# Fitting an antibody to a nucleotidyltransferase domain

How does a binder grip a surface where glutamates lie among leucines and aromatic rings? Covering the nonpolar groups pushes water aside, but a carboxylate that loses its water needs another partner. That is the problem posed by this site on a bacterial polymerase beta nucleotidyltransferase domain-containing protein.

Target sequence: MQQSTIVHDLSTVSNRRRILDRELERCLNLLLEHGDPEKVILFGTLAHGTIHEWSDIDLVVVEETSLPFFRRLKRLRKLLRPRVAMDIVMYTPVEFERLCAERSFFQEEILAKGKTLYEREN

Starting antibody Fv: VH: QVQLVQSGAEVKKPGSSVKVSCKASGGNVITFTISWVRQAPGQGLEYLGYIRFKNGRTRYNQKFKGRVTITADKSTSTAYMELSSLRSEDTAVYYCARFANYLKENAYKSYWGQGTMVTVSS VL: DVVMTQSPLSLPVTLGQPASISCRSSQSLQGPYYEDNLYWFQQRPGQSPRRLIYKVSNRVSGVPDRFSGSGSGTDFTLKISRVEAEDVGVYYCMQKKFDPRTFGQGTKLEIK

Nothing here has been measured: every structure and outcome is a computed prediction. Numbering runs sequentially along each chain, without an antibody numbering scheme. Each mutant is built on, and compared with, the best design so far, called the baseline.

## 1. Heavy-chain Lys54Pro

Q: Would heavy-chain Lys54Pro help or hurt the interaction?

A: Neither, the prediction says, so the baseline stays. This CDR-H2 position trades a hydrogen bond to the backbone of target Glu33 for packing against target Leu32, apparently an even exchange.

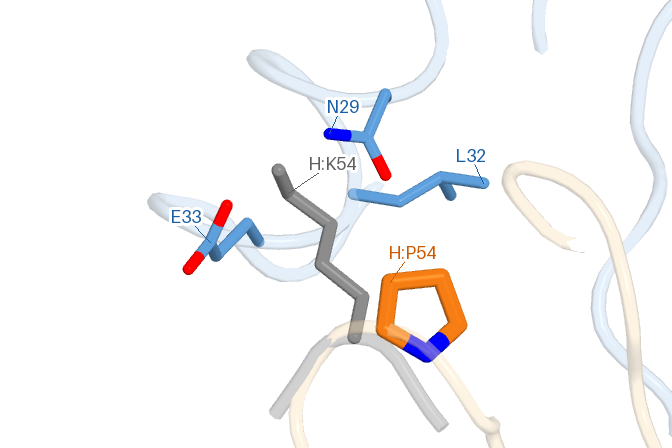
Heavy-chain Lys54Pro near target Asn29, Leu32 and Glu33, with the old side chain (gray) overlaid on the new pose, the new one orange and the target blue. Only one of the repeated predictions is pictured each time, with dashes for its possible hydrogen bonds; the text goes by what most predictions agree on, which may be fewer bonds.

## 2. Heavy-chain Asn101Gln

Q: What happens to affinity with heavy-chain Asn101Gln?

A: Predicted affinity holds steady, and the baseline stands. In CDR-H3, the longer amide still touches target Tyr118 but leaves Glu119. Neighbouring heavy-chain Tyr102 moves from target Leu28, Asn29 and Leu32 to Thr116 and Leu117, so gains may offset losses.

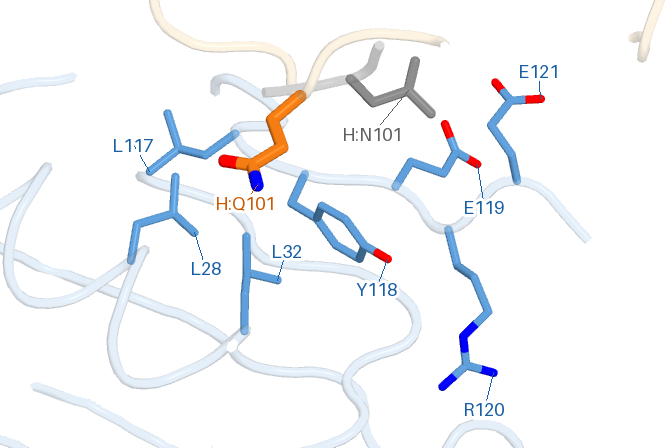
Heavy-chain Asn101Gln with target Leu28, Leu32 and Leu117 through Glu121.

## 3. Heavy-chain Asn101Glu and Glu105Tyr, light-chain Asn37Arg

Q: How would binding shift with these three mutations?

A: Modelled binding hardly shifts, and none is kept. Heavy-chain Glu101 puts a negative charge beside target Glu119, while light-chain Arg37 forms a new salt bridge to that same residue, perhaps compensating. Heavy-chain Tyr105 only grazes the target.

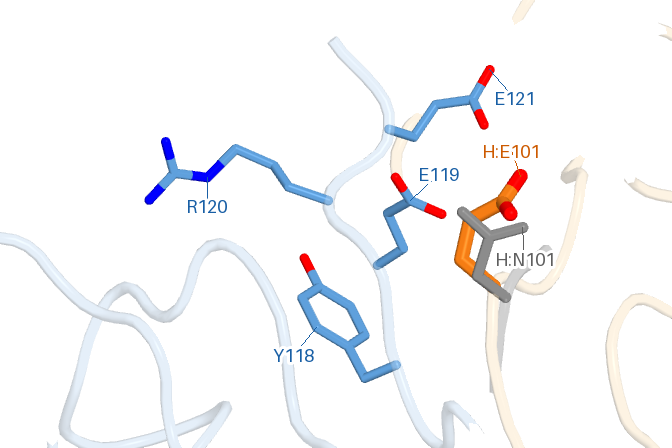
Heavy-chain Asn101Glu beside target Tyr118 through Glu121.

## 4. Heavy-chain Leu103Tyr

Q: Is heavy-chain Leu103Tyr expected to enhance or reduce affinity?

A: It is expected to enhance it, and becomes the baseline. Leucine rests against target Leu24 and Leu117, whereas tyrosine spans Leu28 and Leu117. Two backbone-to-backbone hydrogen bonds appear, joining heavy-chain Tyr103 to target Leu117 and heavy-chain Asn101 to target Glu119. The ring may seat CDR-H3 where it can pair with the target's strand.

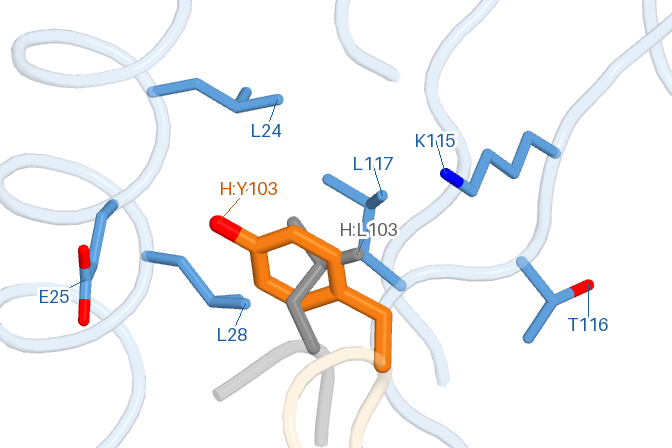
Heavy-chain Leu103Tyr among target Leu24, Leu28 and Leu117.

## 5. Heavy-chain Lys104His

Q: Your verdict on heavy-chain Lys104His: help, hindrance or neither?

A: A predicted hindrance, so lysine stays. Histidine still touches Glu25 on a target helix, but the salt bridge is gone, plausibly because histidine is shorter and mostly neutral. Heavy-chain Tyr103 also loses target Leu28.

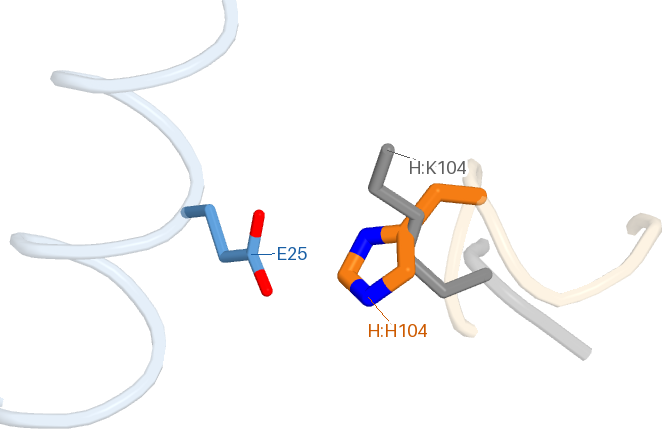
Heavy-chain Lys104His beside target Glu25.

## 6. Heavy-chain Tyr108Arg

Q: Would heavy-chain Tyr108Arg help or hurt?

A: It is predicted to hurt, and is dropped. Tyrosine's hydrogen bond and packing with target Glu119 give way to a salt bridge, while light-chain Arg51 loses its bridge to target Glu121. With light-chain lysines already nearby, another cation may simply disturb the existing pairs.

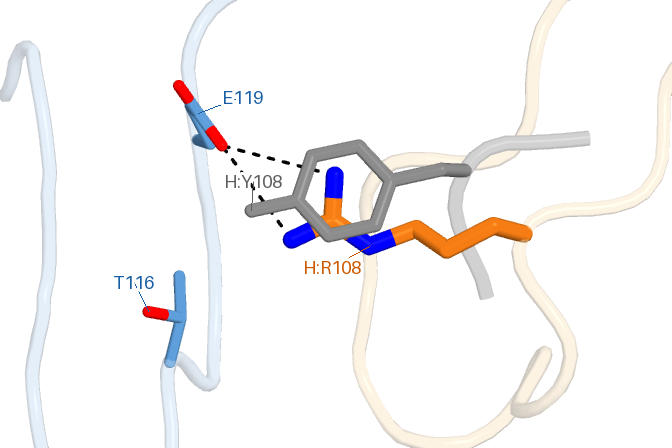
Heavy-chain Tyr108Arg near target Thr116 and Glu119.

## 7. Heavy-chain Thr33Met, Tyr103Trp and Tyr108Thr

Q: What happens to affinity when these three arrive together?

A: Predicted affinity falls sharply, and the baseline stands. The mutations replace tyrosines that engage target Leu28, Leu117 and Glu119. The new complex is too uncertain for its contacts to be read, and no single mutation can be blamed.

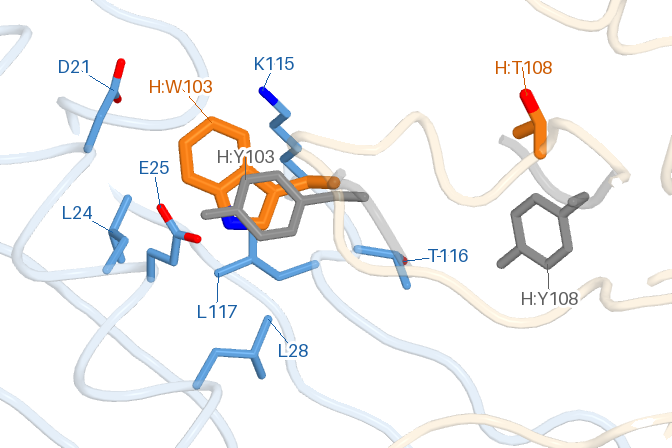
Heavy-chain Tyr103Trp and Tyr108Thr with target Leu24, Leu28, Thr116 and Leu117.

## 8. Light-chain Tyr34Gly

Q: How would binding shift with light-chain Tyr34Gly?

A: By the prediction, it probably would not, and tyrosine stays. CDR-L1 gives up its contact with target Ala101, while heavy-chain Asn101 gains contacts with target Glu119 and Glu121. The ring seems dispensable in this baseline.

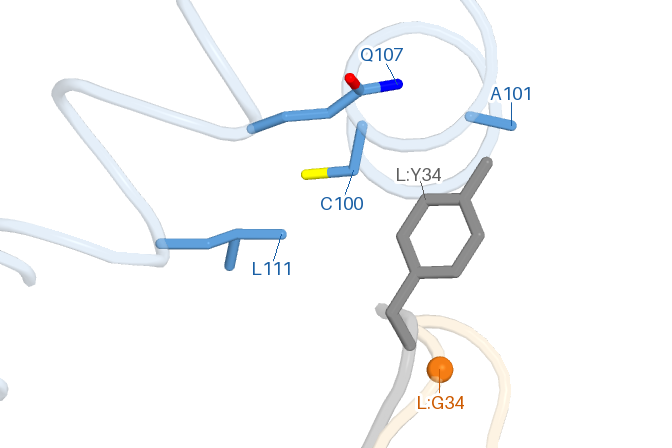
Light-chain Tyr34Gly near target Cys100 and Ala101.

## 9. Heavy-chain Thr33Phe

Q: Should we expect heavy-chain Thr33Phe to enhance or reduce affinity?

A: It is expected to enhance it, and is carried forward. Threonine in CDR-H1 merely brushes target Arg120, but phenylalanine lies against Arg120, Glu121 and Asn122. The ring probably fills spare room beside the target's tail, although neighbouring contacts also rearrange.

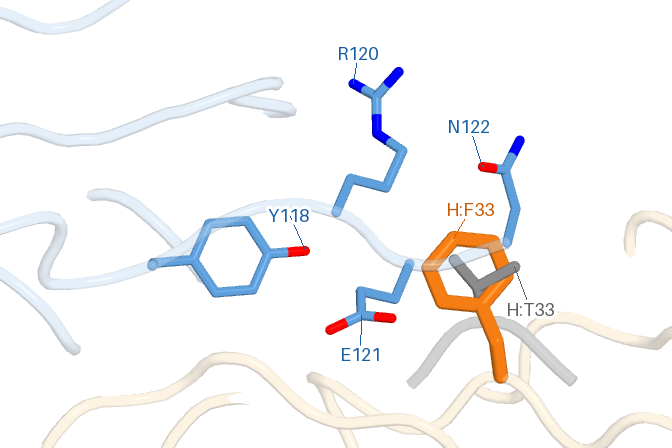
Heavy-chain Thr33Phe with target Tyr118, Arg120, Glu121 and Asn122.

## 10. Heavy-chain Tyr102Ile, light-chain Tyr33Asp and Arg101Tyr

Q: Is this trio a help, a hindrance or neither?

A: A computed hindrance, so none is kept. Heavy-chain position 102 leaves target Leu28, Asn29 and Leu32 for Tyr118. Light-chain position 33 abandons target Phe96, Glu97 and Cys100, bridging to Lys39 but approaching the like-charged Glu119. Light-chain position 101 still holds target Asn122. Lost aromatic packing is a plausible cause, though the mutations cannot be separated.

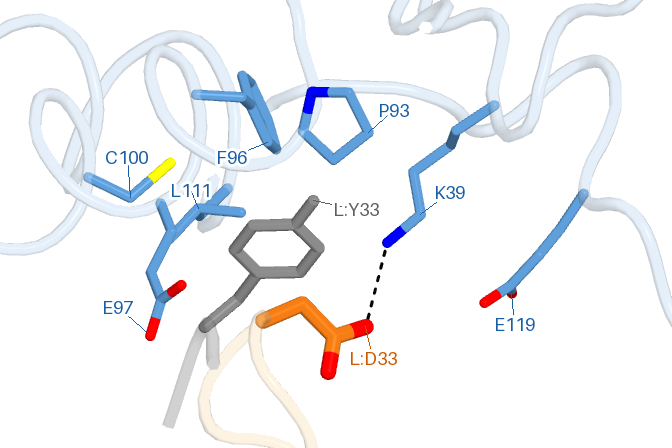
Light-chain Tyr33Asp with target Lys39, Phe96, Glu97, Cys100 and Glu119.

## 11. Heavy-chain Lys104Leu

Q: Would heavy-chain Lys104Leu help or hurt?

A: It is predicted to hurt badly, and is discarded. Leucine loses both the salt bridge and the packing with target Glu25, and only skims Asp21. Histidine keeps that packing and costs less, which suggests that charge and contact both matter.

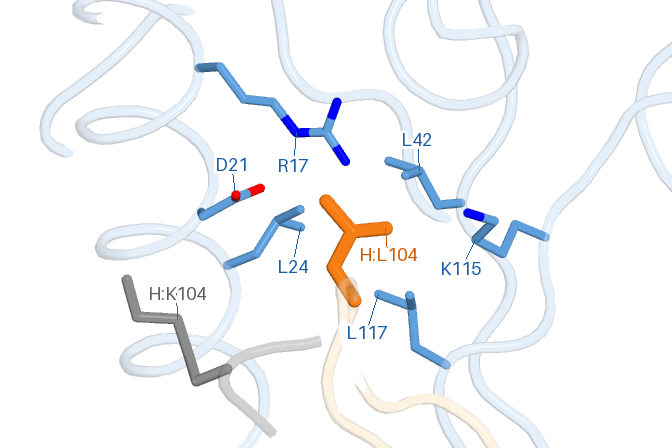
Heavy-chain Lys104Leu, with the old binder overlaid on the new pose, near target Arg17, Asp21 and Leu24.

## 12. Heavy-chain Asn55Thr

Q: What happens to affinity with heavy-chain Asn55Thr?

A: Computed affinity falls steeply, so asparagine stays. Neither residue makes steady contact with the target, and the small changes elsewhere do not readily explain the loss. A beta-branched side chain might distort the CDR-H2 turn.

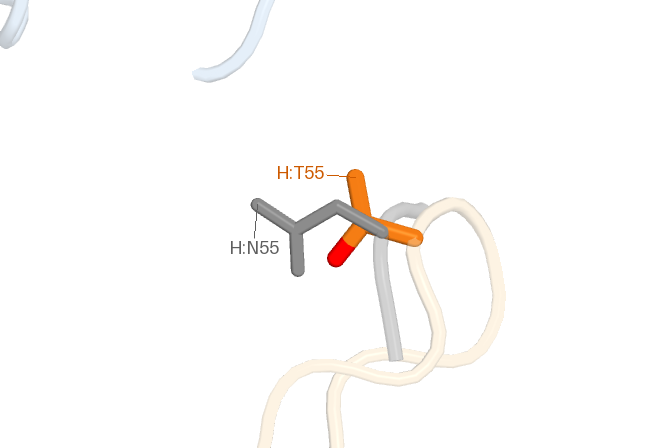
Heavy-chain Asn55Thr, with the old binder overlaid on the new pose and no target residue close enough to draw.

## 13. Heavy-chain Phe99Ile

Q: How would binding shift with heavy-chain Phe99Ile?

A: Modelled binding weakens, and the baseline stands. Both side chains touch target Glu121, so the contacts offer little explanation. Phenylalanine may better support the base of CDR-H3.

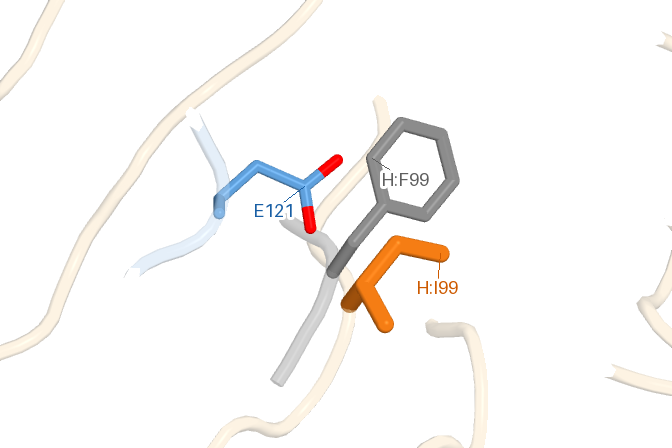
Heavy-chain Phe99Ile beside target Glu121.

## 14. Heavy-chain Phe99Trp and Ala100Val, light-chain Pro32Thr

Q: Is this combination expected to enhance or reduce affinity?

A: It is expected to reduce it, and is set aside. Heavy-chain Trp99 retains target Glu121, light-chain Thr32 retains target Glu97, and heavy-chain Val100 reaches target Tyr118. Light-chain Lys96 loses a salt bridge to target Glu121, which may contribute, but we cannot tell which mutation is responsible.

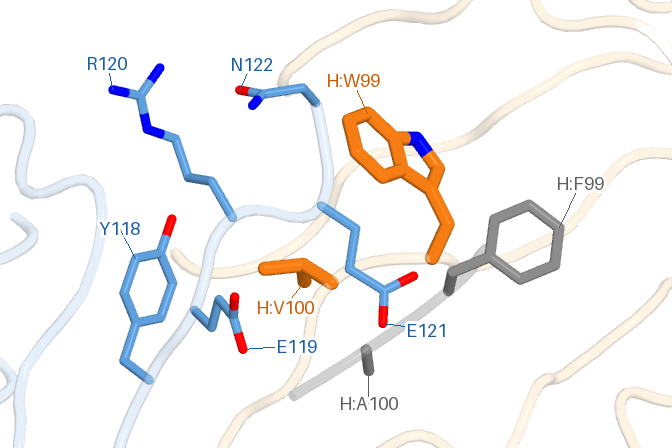
Heavy-chain Phe99Trp and Ala100Val beside target Tyr118 through Asn122.

## 15. Light-chain Lys55Thr

Q: Your verdict on light-chain Lys55Thr: help, hindrance or neither?

A: A large predicted hindrance, so lysine stays. This CDR-L2 lysine bridges to target Glu119 despite lying near target Lys39, whereas threonine makes no lasting contact. The bridge appears to be worth much more than relief from that repulsion.

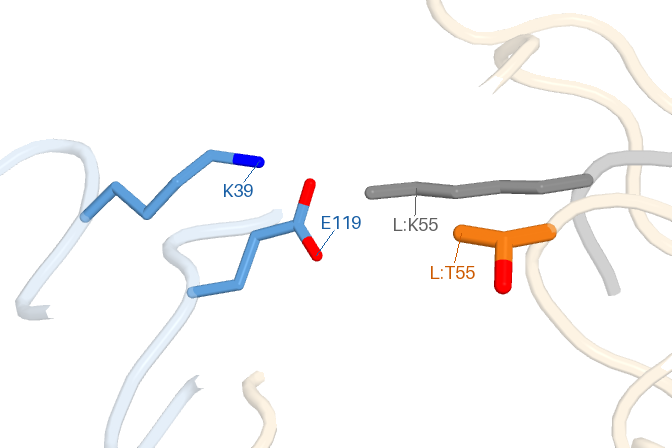
Light-chain Lys55Thr with target Lys39 and Glu119.

## 16. Heavy-chain Asn101Glu and Glu105Tyr, light-chain Asp99Phe

Q: Would these three together help or hurt?

A: They are predicted to help, and all join the baseline. Their own contacts hardly say why. Heavy-chain Glu101 loses the backbone pairing with target Glu119 and brings like charge near it, heavy-chain Tyr105 makes no steady contact, and light-chain Phe99 just reaches target Asn122.

The whole pose shifts, however: heavy-chain Thr31, Phe33 and Tyr50 gain packing against target Leu32, Tyr118 and Glu121, respectively. This reseating may explain the gain. Mutant 3 shares two of these mutations but has another baseline and a different third, so the credit stays with the trio.

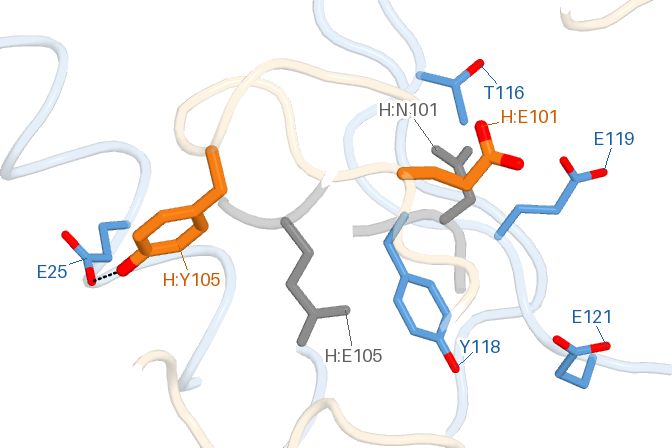
Heavy-chain Asn101Glu and Glu105Tyr with target Glu25, Thr116, Tyr118, Glu119 and Glu121.

## 17. Light-chain Asn37Arg

Q: What happens to affinity with light-chain Asn37Arg alone?

A: Predicted affinity falls, and the baseline stands. Asparagine has no steady partner on the target, while arginine bridges to target Glu119 but approaches Lys39. Light-chain Tyr33 and Tyr34 lose packing with target Glu38 and Cys100, respectively. Repulsion and a disturbed CDR-L1 may outweigh the new bridge.

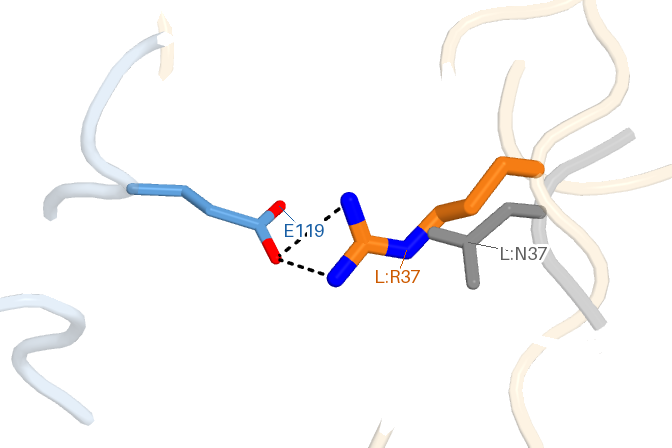
Light-chain Asn37Arg beside target Glu119.

## What this target wants

The best design is mutant 16, predicted to be far better than the start, with moderate confidence in its interface. It carries heavy-chain Thr33Phe, Asn101Glu, Leu103Tyr and Glu105Tyr, plus light-chain Asp99Phe.

Final sequence: VH: QVQLVQSGAEVKKPGSSVKVSCKASGGNVITFFISWVRQAPGQGLEYLGYIRFKNGRTRYNQKFKGRVTITADKSTSTAYMELSSLRSEDTAVYYCARFAEYYKYNAYKSYWGQGTMVTVSS VL: DVVMTQSPLSLPVTLGQPASISCRSSQSLQGPYYEDNLYWFQQRPGQSPRRLIYKVSNRVSGVPDRFSGSGSGTDFTLKISRVEAEDVGVYYCMQKKFFPRTFGQGTKLEIK

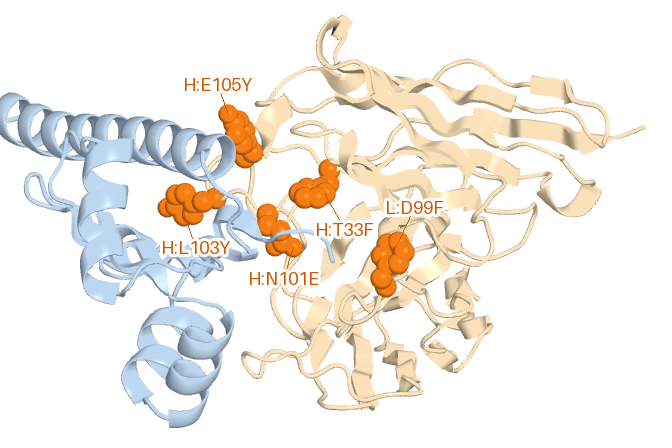
The final complex, target pale blue and binder pale orange, with side chains that differ from the start as orange spheres.

The predictions favor well-placed cations opposite the target's glutamates, above all heavy-chain Lys104 at Glu25 and light-chain Lys55 at Glu119. In the final pose, light-chain Lys96 and Arg101 add bridges to target Glu119 and Glu121.

They also favor aromatic rings. Heavy-chain Phe33 covers target Tyr118, Arg120 and Glu121, heavy-chain Tyr102 meets target Leu28 and Leu117, and light-chain Tyr33 lies against target Phe96 and Glu97, although those two tyrosines are never tested singly. Tyrosine at heavy-chain 103 and 108 and phenylalanine at heavy-chain 99 are preferred where tested, but of these only Tyr108 is among the final pose's main contacts.

The predictions disfavor removing either key lysine, crowding target Glu119 with a further arginine, and putting threonine in place of heavy-chain Asn55, even though it makes no steady contact. On this surface, a new salt bridge has to be weighed against the contacts it displaces.